The target was the bacterial ribonuclease P protein component.

Target sequence: MVPKKQQGLSSGERIKSKKDFDELYSSGKILISSDQKIKAIYLIKENSEKAVKIAAVVSKKLGKAVWRNRVKRLIKEAYRLNKREIISSSINAGKNIKLIFSAYALSEKKNKKIGLNEIVPGVLEALSIIKKTL

Starting nanobody, numbered sequentially along its chain: QLQLVESGGGLVQPGGSLRLSCEASGFTFKLYPMAWYRQAPGKQRELVAFINSDGQAMYADSVKGRFTISRDNAKNTVYLQMNSLRPEDTAIYYCAKFGSLSDSSLKDYWGKGTPVTVSS

In silico complex, binder last:
């Protein structure tokens, strides 16, 4: 019993293929938020189908699974609630965007509790910077 | 000129309720995410509630189930309903405008704050 598009990211909004991850890690541009907490790796291309795809990836070295999944969930929710403007801009510019969001200077040892302060500003900043490159 | 004016703070006993309001002017309110931050003495500001332009919200764990953020785009106003208040909710509460995706500065756009004290 999952509401369709309002509760999360659709399958077409998520990066799933190994090929896409490999390309992003080898050729993607890297951006780190000014608060040093969020890293984004992204590629912009002029082909076609879904305007923006994302993934949230948190290194196993940064914390235990519960902590890492919380960081991923907060990143995805921050994106989901703020995705409309970048999707609209991507469509208007005729470009596809793929992004990996990850934690940068965060770890369970240093940030046992992870909340909105640690995630939301950096995600929004990354989206703002990427939109301006379109 | 951009202004955010908070009101509704005060002194309340534990378990009580307050409703904060923030009237916004100087920008197209309905296009921007809004937030409530709080800052207790000696602590960094905490983002306690966030609401996007469509009315969907995120909350800090410390306030989930007790606080509700909402907005009225016709009145250019964002609200924070605070229920089941605890002494640790004592802080100055600030309304904040998040930048659009073309404006990355969040620190330049908050109000003067409204104090909330929860004590016996």
């Amino acid at each position: 019993m999952v509401p369709k598009k309002q509760q999360g990211l659709s399958s077409g909004e998520r990066i799933k293929s190994k090929k896409d991850f490999d390309e992003l890690y080898s050729s993607g541009k890297i951006l780190i938020s000014s608060d040093q907490k969020i890293k984004a790796i992204y590629l912009i291309k002029e082909n076609s189908e879904k305007a923006v795809k994302i993934a949230a990836v948190v290194s196993k070295k940064l914390g235990k699974a519960v902590w890492r999944n919380r960081v991923k969930r907060l990143i995805k929710e921050a994106y989901r609630l703020n995705k409309r403007e970048i999707i609209s801009s991507s469509i208007n510019a005729g470009k596809n965007i793929k992004l990996i969001f990850s934690a940068y200077a965060l770890s369970e040892k240093k940030n046992k509790k992870i909340g909105l302060n640690e995630i939301v500003p950096g995600v929004l900043e990354a989206l703002s910077i990427i939109k301006k490159t379109l | 000129q951009l202004q955010l004016v908070e009101s509704g703070g005060g002194l309340v006993q534990p378990g009580g309720s307050l409703r904060l309001s923030c009237e916004a002017s100087g920008f197209t309110f309905k296009l921007y995410p809004m937030a409530w931050y709080r800052q207790a003495p000696g602590k960094q500001r905490e983002l306690v509630a966030f609401i996007n332009s469509d009315g969907q919200a995120m909350y800090a764990d410390s306030v989930k189930g007790r606080f509700t953020i909402s907005r009225d785009n016709a009145k250019n106003t964002v609200y924070l309903q605070m229920n089941s208040l605890r002494p640790e909710d004592t802080a100055i509460y600030y309304c904040a405008k998040f930048g659009s995706l073309s404006d990355s500065s969040l620190k330049d756009y908050w109000g003067k704050g409204t104090p909330v004290t929860v004590s016996s």

Every statement about binding comes from a prediction, with structures and outcomes alike computed rather than measured.

## Trial 1: Met58 to Ile

Swapping the binder's Met58 to Ile, in CDR2, was predicted to be strongly deleterious. Methionine had rested against Glu77, Leu81, Leu116 and Val120 on the target's helices, whereas the variant could not be placed reliably. Isoleucine is also hydrophobic, but its shorter, branched side chain probably could not follow the same path across this patch. The starting design remained the incumbent.

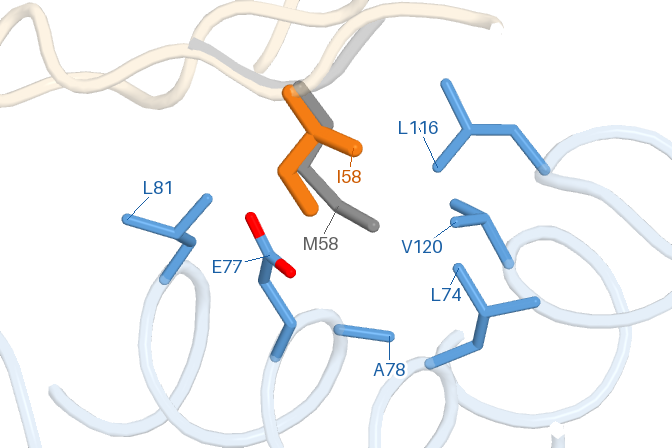
Met58 to Ile, with the old side chain gray, the new one orange, and target residues including Glu77, Leu81, Leu116 and Val120 blue. Each close-up shows one of several predicted models, with close polar atoms joined by dashes; the description keeps to bonds found in a majority of the models.

## Trial 2: Leu101 to Tyr

In CDR3, Leu101 to Tyr was predicted to be neutral. Leucine had only grazed the target's Leu124, while the larger tyrosine lay against the target's Lys131 and Lys132. An aromatic ring can sit well along lysine's carbon chain, but the new contacts brought no net predicted gain, and leucine stayed.

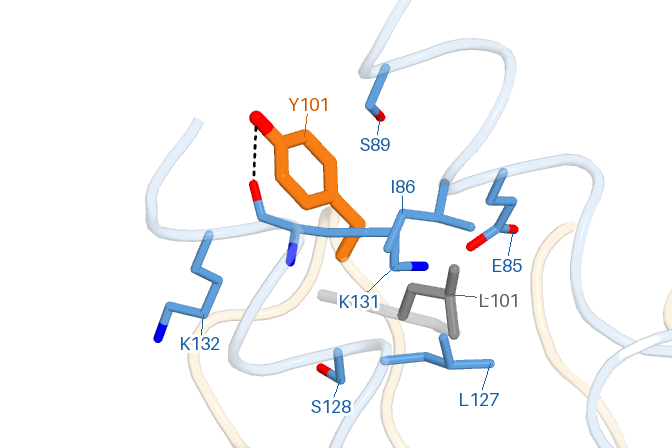
Leu101 to Tyr, with target residues including Glu85, Leu127, Lys131 and Lys132.

## Trial 3: Asn52 to Ala

The predicted effect of Asn52 to Ala, in CDR2, was sharply negative. Asparagine had formed a hydrogen bond to the backbone of the target's Leu81. Alanine's methyl group cannot supply that bond, and the variant had no trustworthy binding arrangement, suggesting that the amide helped anchor the loop.

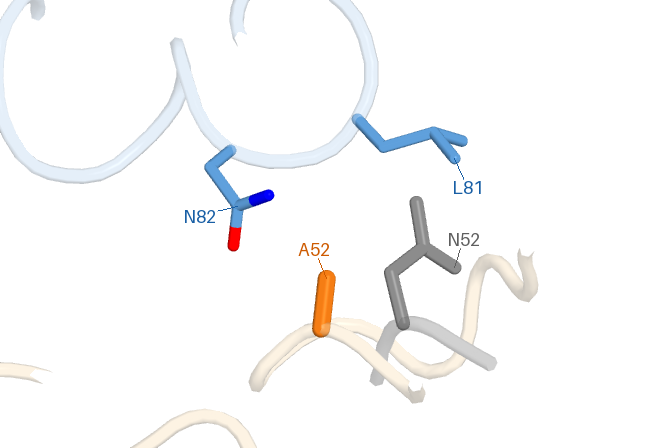
Asn52 to Ala, beside the target's Leu81 and Asn82.

## Trial 4: Met58 to His

Changing the binder's Met58 to His was predicted to be severely damaging. Methionine's fit against the target's Glu77, Leu81, Leu116 and Val120 gave way to an uncertain placement. Histidine's ring is rigid and polar, so together with the isoleucine result, this pointed to a need for a flexible, unbranched, nonpolar chain.

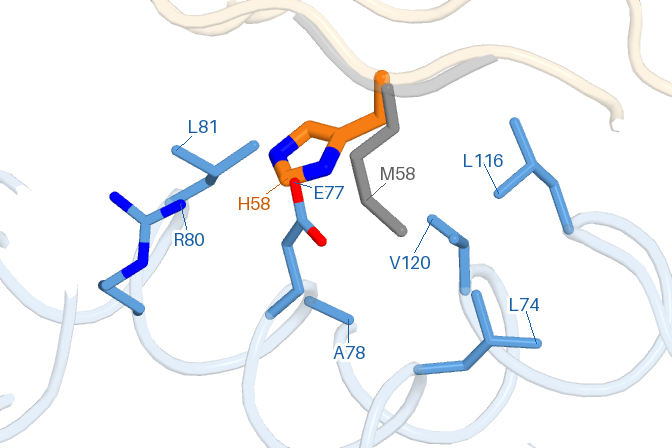
Met58 to His, with the variant laid onto the earlier design's pose, among target residues including Glu77, Leu81, Leu116 and Val120.

## Trial 5: Asp108 to Ile

The CDR3 swap Asp108 to Ile was predicted to be beneficial, and the variant became the incumbent. Neither side chain held a consistent contact with the target. Elsewhere, the binder's Leu106 settled against the target's Glu125, while framework residues Arg45 and Leu47 lost backbone hydrogen bonds to the target's Asn117. Replacing a charge with a hydrophobic group may have helped indirectly, by changing how CDR3 sat.

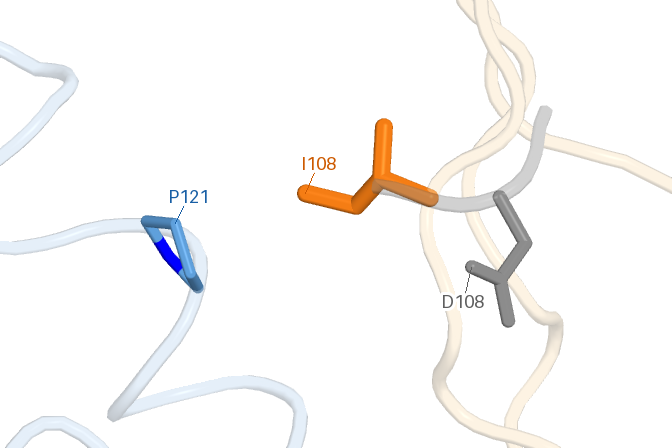
Asp108 to Ile near the target's Pro121, with the old binder laid onto the new pose.

## Trial 6: Asp103 to Ser

Asp103 to Ser, also in CDR3, was predicted to be tolerated, with no clear advantage. Aspartate had brushed the target's Ser128 and Lys132, and serine made no lasting contact. The binder's Leu47 regained its backbone hydrogen bond to the target's Asn117. However, the binder's Leu101 lost contacts it had by then acquired, a backbone hydrogen bond to the target's Glu85 and packing against its Leu127. These changes may have offset each other, and the swap was not kept.

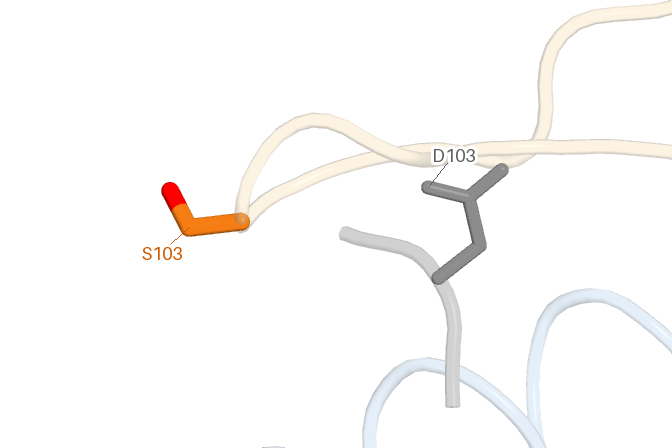
Asp103 to Ser, with the old binder laid onto the new pose and no target residue near enough to draw.

## Trial 7: Gln56 to Asp

In CDR2, Gln56 to Asp was predicted to be deleterious. Both residues leaned on the target's Leu81, so the contacts alone did not explain the difference. One possibility is that a charged carboxylate, which is costly to shield from water, suited a leucine neighbor less than a neutral amide did.

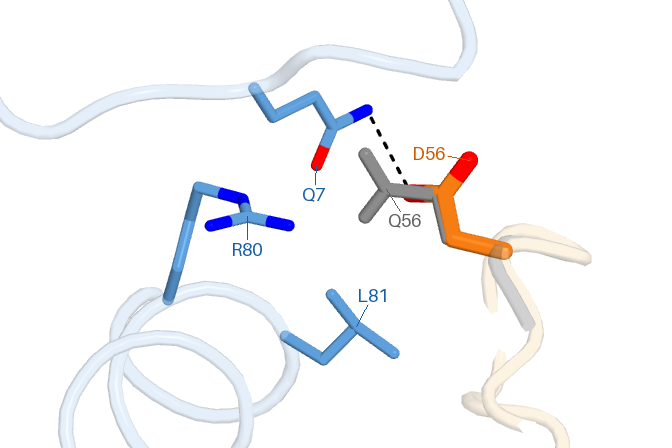
Gln56 to Asp, with the target's Gln7, Arg80 and Leu81.

## Trial 8: Phe50 to Leu

Phe50 to Leu, in CDR2, had a strongly negative predicted effect. The phenyl ring had pressed against the target's Asn82, Val120 and Leu124, and with leucine no dependable complex emerged. Leucine preserved the hydrophobic character but probably lacked the broad, flat surface needed to span these helical residues.

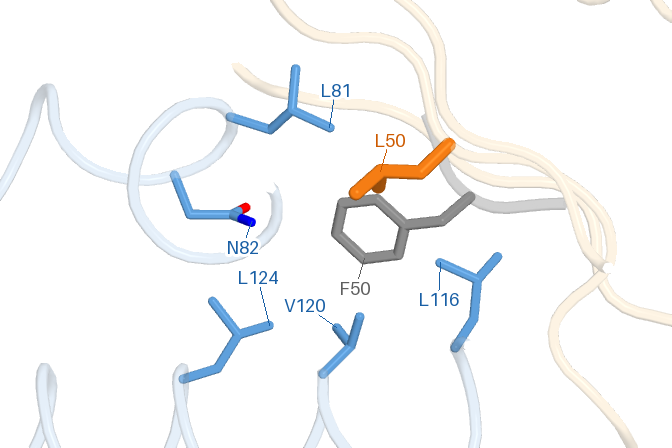
Phe50 to Leu, facing target residues including Asn82, Val120 and Leu124.

## Trial 9: Asp54 to Thr

The CDR2 swap Asp54 to Thr was predicted to be highly damaging. Aspartate had formed a salt bridge with the target's Arg84, while the threonine variant's position on the target was left in doubt. Threonine can form hydrogen bonds but carries no charge, so the lost ion pair was the likely cause.

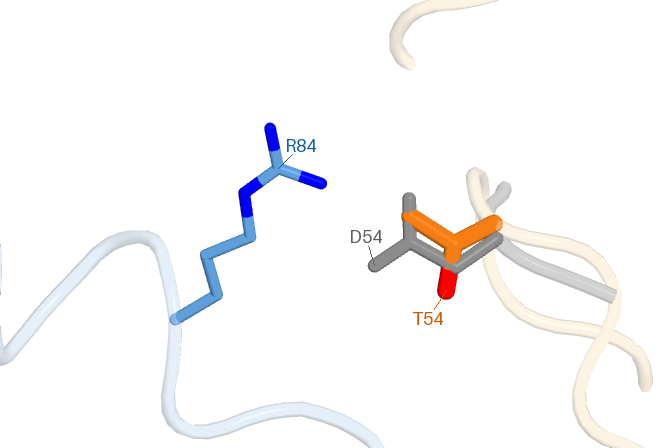
Asp54 to Thr, opposite the target's Arg84.

## Trial 10: Gln56 to Arg

Swapping the binder's Gln56 to Arg was predicted to be strongly deleterious. Glutamine had lain against the target's Leu81, but the variant found no convincing placement. Arginine's length, or repulsion from the target's nearby Arg80, may have contributed. With aspartate also disfavored, this position appeared to prefer an uncharged residue.

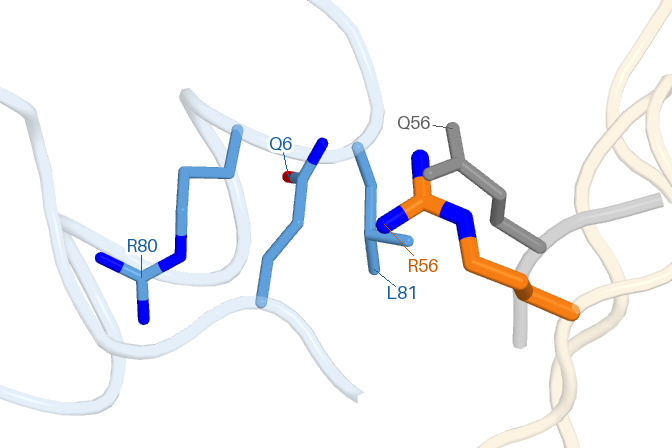
Gln56 to Arg, with the target's Gln6, Arg80 and Leu81.

## Trial 11: Gly99 to Pro

Gly99 to Pro, in CDR3, was predicted to be advantageous and joined Ile108 in the incumbent. Glycine had made no consistent contact, and proline only skimmed the target's Leu124. Further along the loop, the binder's Asp103 gained a backbone hydrogen bond to the target's Lys132. Proline restricts a backbone that glycine leaves flexible, so it may have held CDR3 in a shape suited to the target.

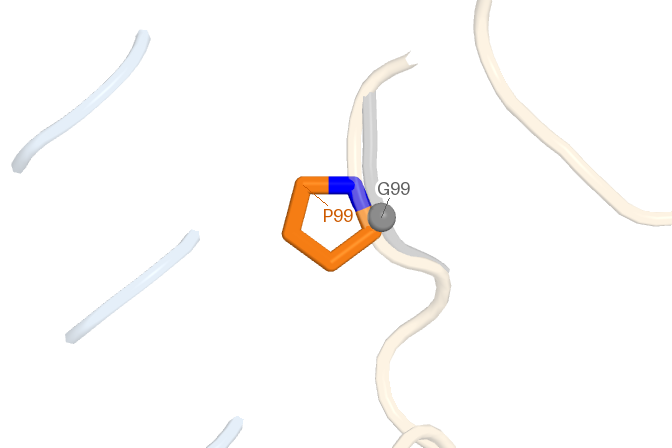
Gly99 to Pro, with no target residue close enough to be drawn.

## Trial 12: Ser53 to Thr

In CDR2, Ser53 to Thr was predicted to be neutral. Both residues formed a hydrogen bond with the target's Arg84. Threonine retains serine's hydroxyl, and its extra methyl group apparently neither helped nor interfered. The incumbent kept its serine.

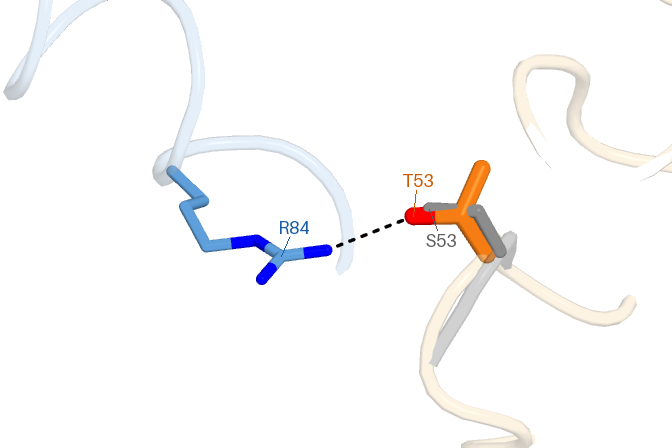
Ser53 to Thr, beside the target's Arg84.

## Trial 13: Leu101 to Glu

The predicted effect of changing the binder's Leu101 to Glu was negative. In the incumbent, leucine nestled among the target's Glu85, Leu127, Ser128 and Lys131, with backbone hydrogen bonds to Glu85 and Ser128. Glutamate kept only the contacts with Glu85 and Lys131, and brought its negative charge close to that of Glu85.

The binder's Ser104 gained a backbone hydrogen bond to the target's Lys132, but its Ser102 lost a hydrogen bond to the target's Glu85, and its Leu106 parted from the target's Glu125. Repulsion and reduced packing probably outweighed the gain.

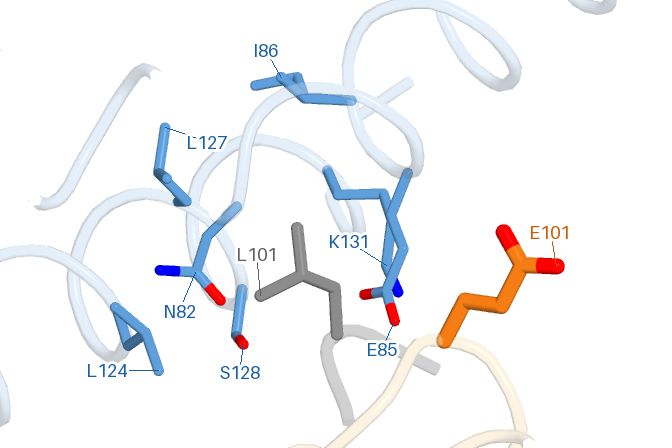
Leu101 to Glu, among target residues including Glu85, Leu127, Ser128 and Lys131.

## Trial 14: Ile108 to Pro

The CDR3 swap Ile108 to Pro was predicted to be severely damaging. Neither residue touched the target consistently, though the binder's Met58 lost contact with the target's Ala78. That hardly explained so large an effect. Proline may have distorted the base of the loop, since it constrains the backbone and lacks an amide hydrogen.

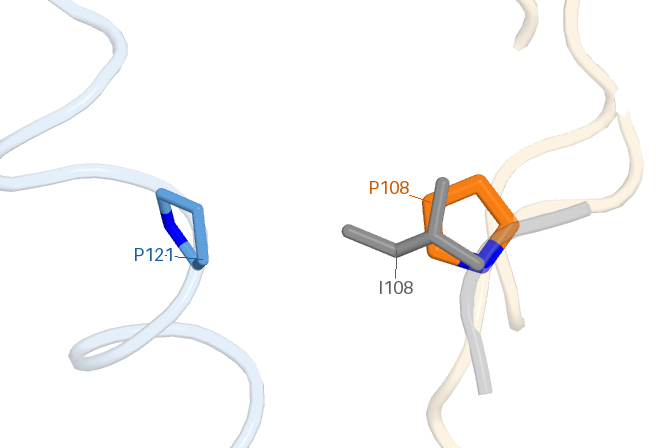
Ile108 to Pro, near the target's Pro121.

## Trial 15: Ala57 to Phe

Ala57 to Phe, in CDR2, was predicted to be highly deleterious. Alanine had lightly touched the target's Glu77 and Leu81. Phenylalanine instead reached the target's Pro3 and Gln6 and made backbone hydrogen bonds to its Gln6 and Arg80. The binder's Asp54 and Leu106 gained packing against the target's Arg84 and Ser128, respectively, while the binder's Met58 left the target's Ala78. Despite the added contacts, the bulky ring may have disturbed the seating of CDR2.

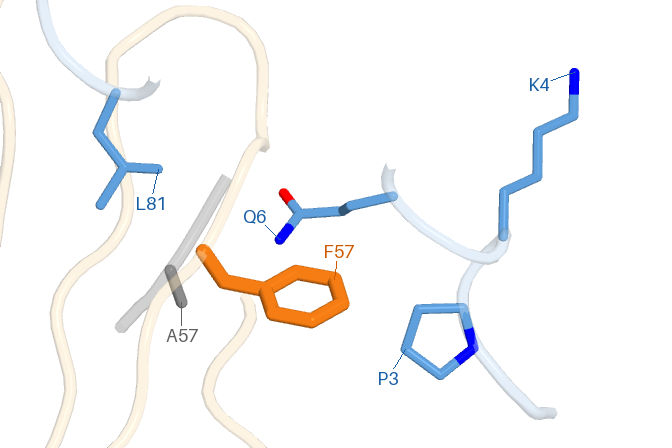
Ala57 to Phe, with the target's Pro3, Lys4, Gln6 and Leu81.

## Trial 16: Ala57 to Val

Changing the binder's Ala57 to Val had a sharply negative predicted effect. Where alanine had sat at the edge of the target's Glu77 and Leu81, valine left the complex poorly defined. Both larger replacements had fared badly, suggesting that this position needed a small residue even though it made little contact.

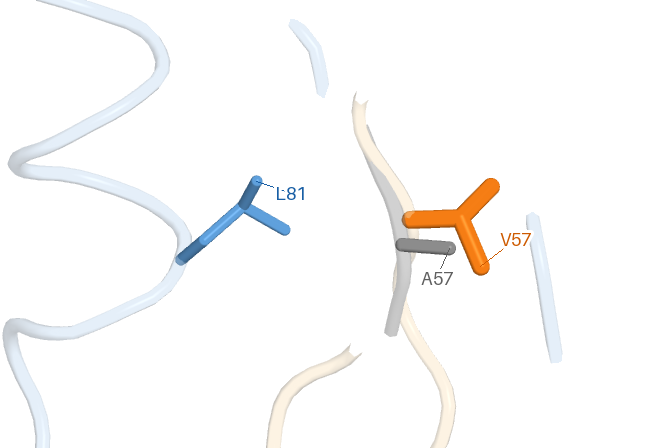
Ala57 to Val, next to the target's Leu81.

## Trial 17: Asp103 to Ser

Made on the incumbent carrying Pro99, the CDR3 swap Asp103 to Ser was predicted to be beneficial and was kept. Both residues made a backbone hydrogen bond to the target's Lys132, so the contacts did not account for the gain. The same swap had been neutral when the binder still had Gly99, suggesting that its value depended on the loop shape that proline favored.

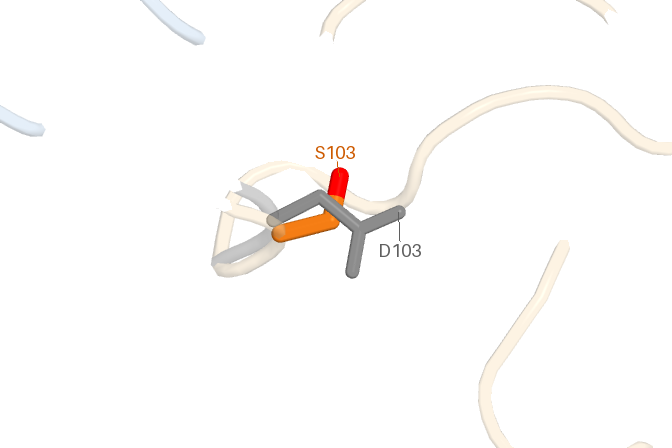
Asp103 to Ser, with no target residue within drawing distance.

## The final design

The best design combined Asp108 to Ile, Gly99 to Pro and Asp103 to Ser, all in CDR3, and was predicted to bind far better than the start. In its confidently modelled interface, the binder's Ile108 now rested against the target's Pro121.

Final sequence: QLQLVESGGGLVQPGGSLRLSCEASGFTFKLYPMAWYRQAPGKQRELVAFINSDGQAMYADSVKGRFTISRDNAKNTVYLQMNSLRPEDTAIYYCAKFPSLSSSSLKIYWGKGTPVTVSS

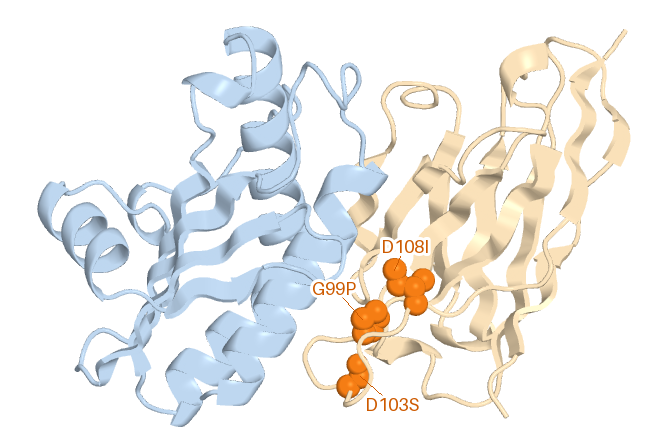
The whole final complex, with the target pale blue, the binder pale orange, and side chains that differ from the start as orange spheres.

## What this target wants

The predictions favored a hydrophobic core against the target's helices, around its Leu81, Leu116, Val120 and Leu124. The binder supplied this through flexible Met58 and aromatic Phe50, supported by Leu47 and Phe98, which were never varied. Around the core, the preferred binder residues were Asn52 for its hydrogen bond to the target's backbone, acidic Asp54 opposite the target's Arg84, uncharged Gln56 and small Ala57. Either serine or threonine served at position 53. The framework's Asp61, also untested, paired with the target's Arg70.

In CDR3, the predictions favored Pro99 together with Ser103, hydrophobic Ile108, and a sizeable uncharged residue at 101. They argued against an acid at binder position 101 beside the target's Glu85, and elsewhere in the binder against proline at 108, either charge at 56, added bulk at 57, and removal of the amide at 52 or the acid at 54. In the core, even the conservative-looking swaps Met58 to Ile and Phe50 to Leu were predicted to be strongly damaging.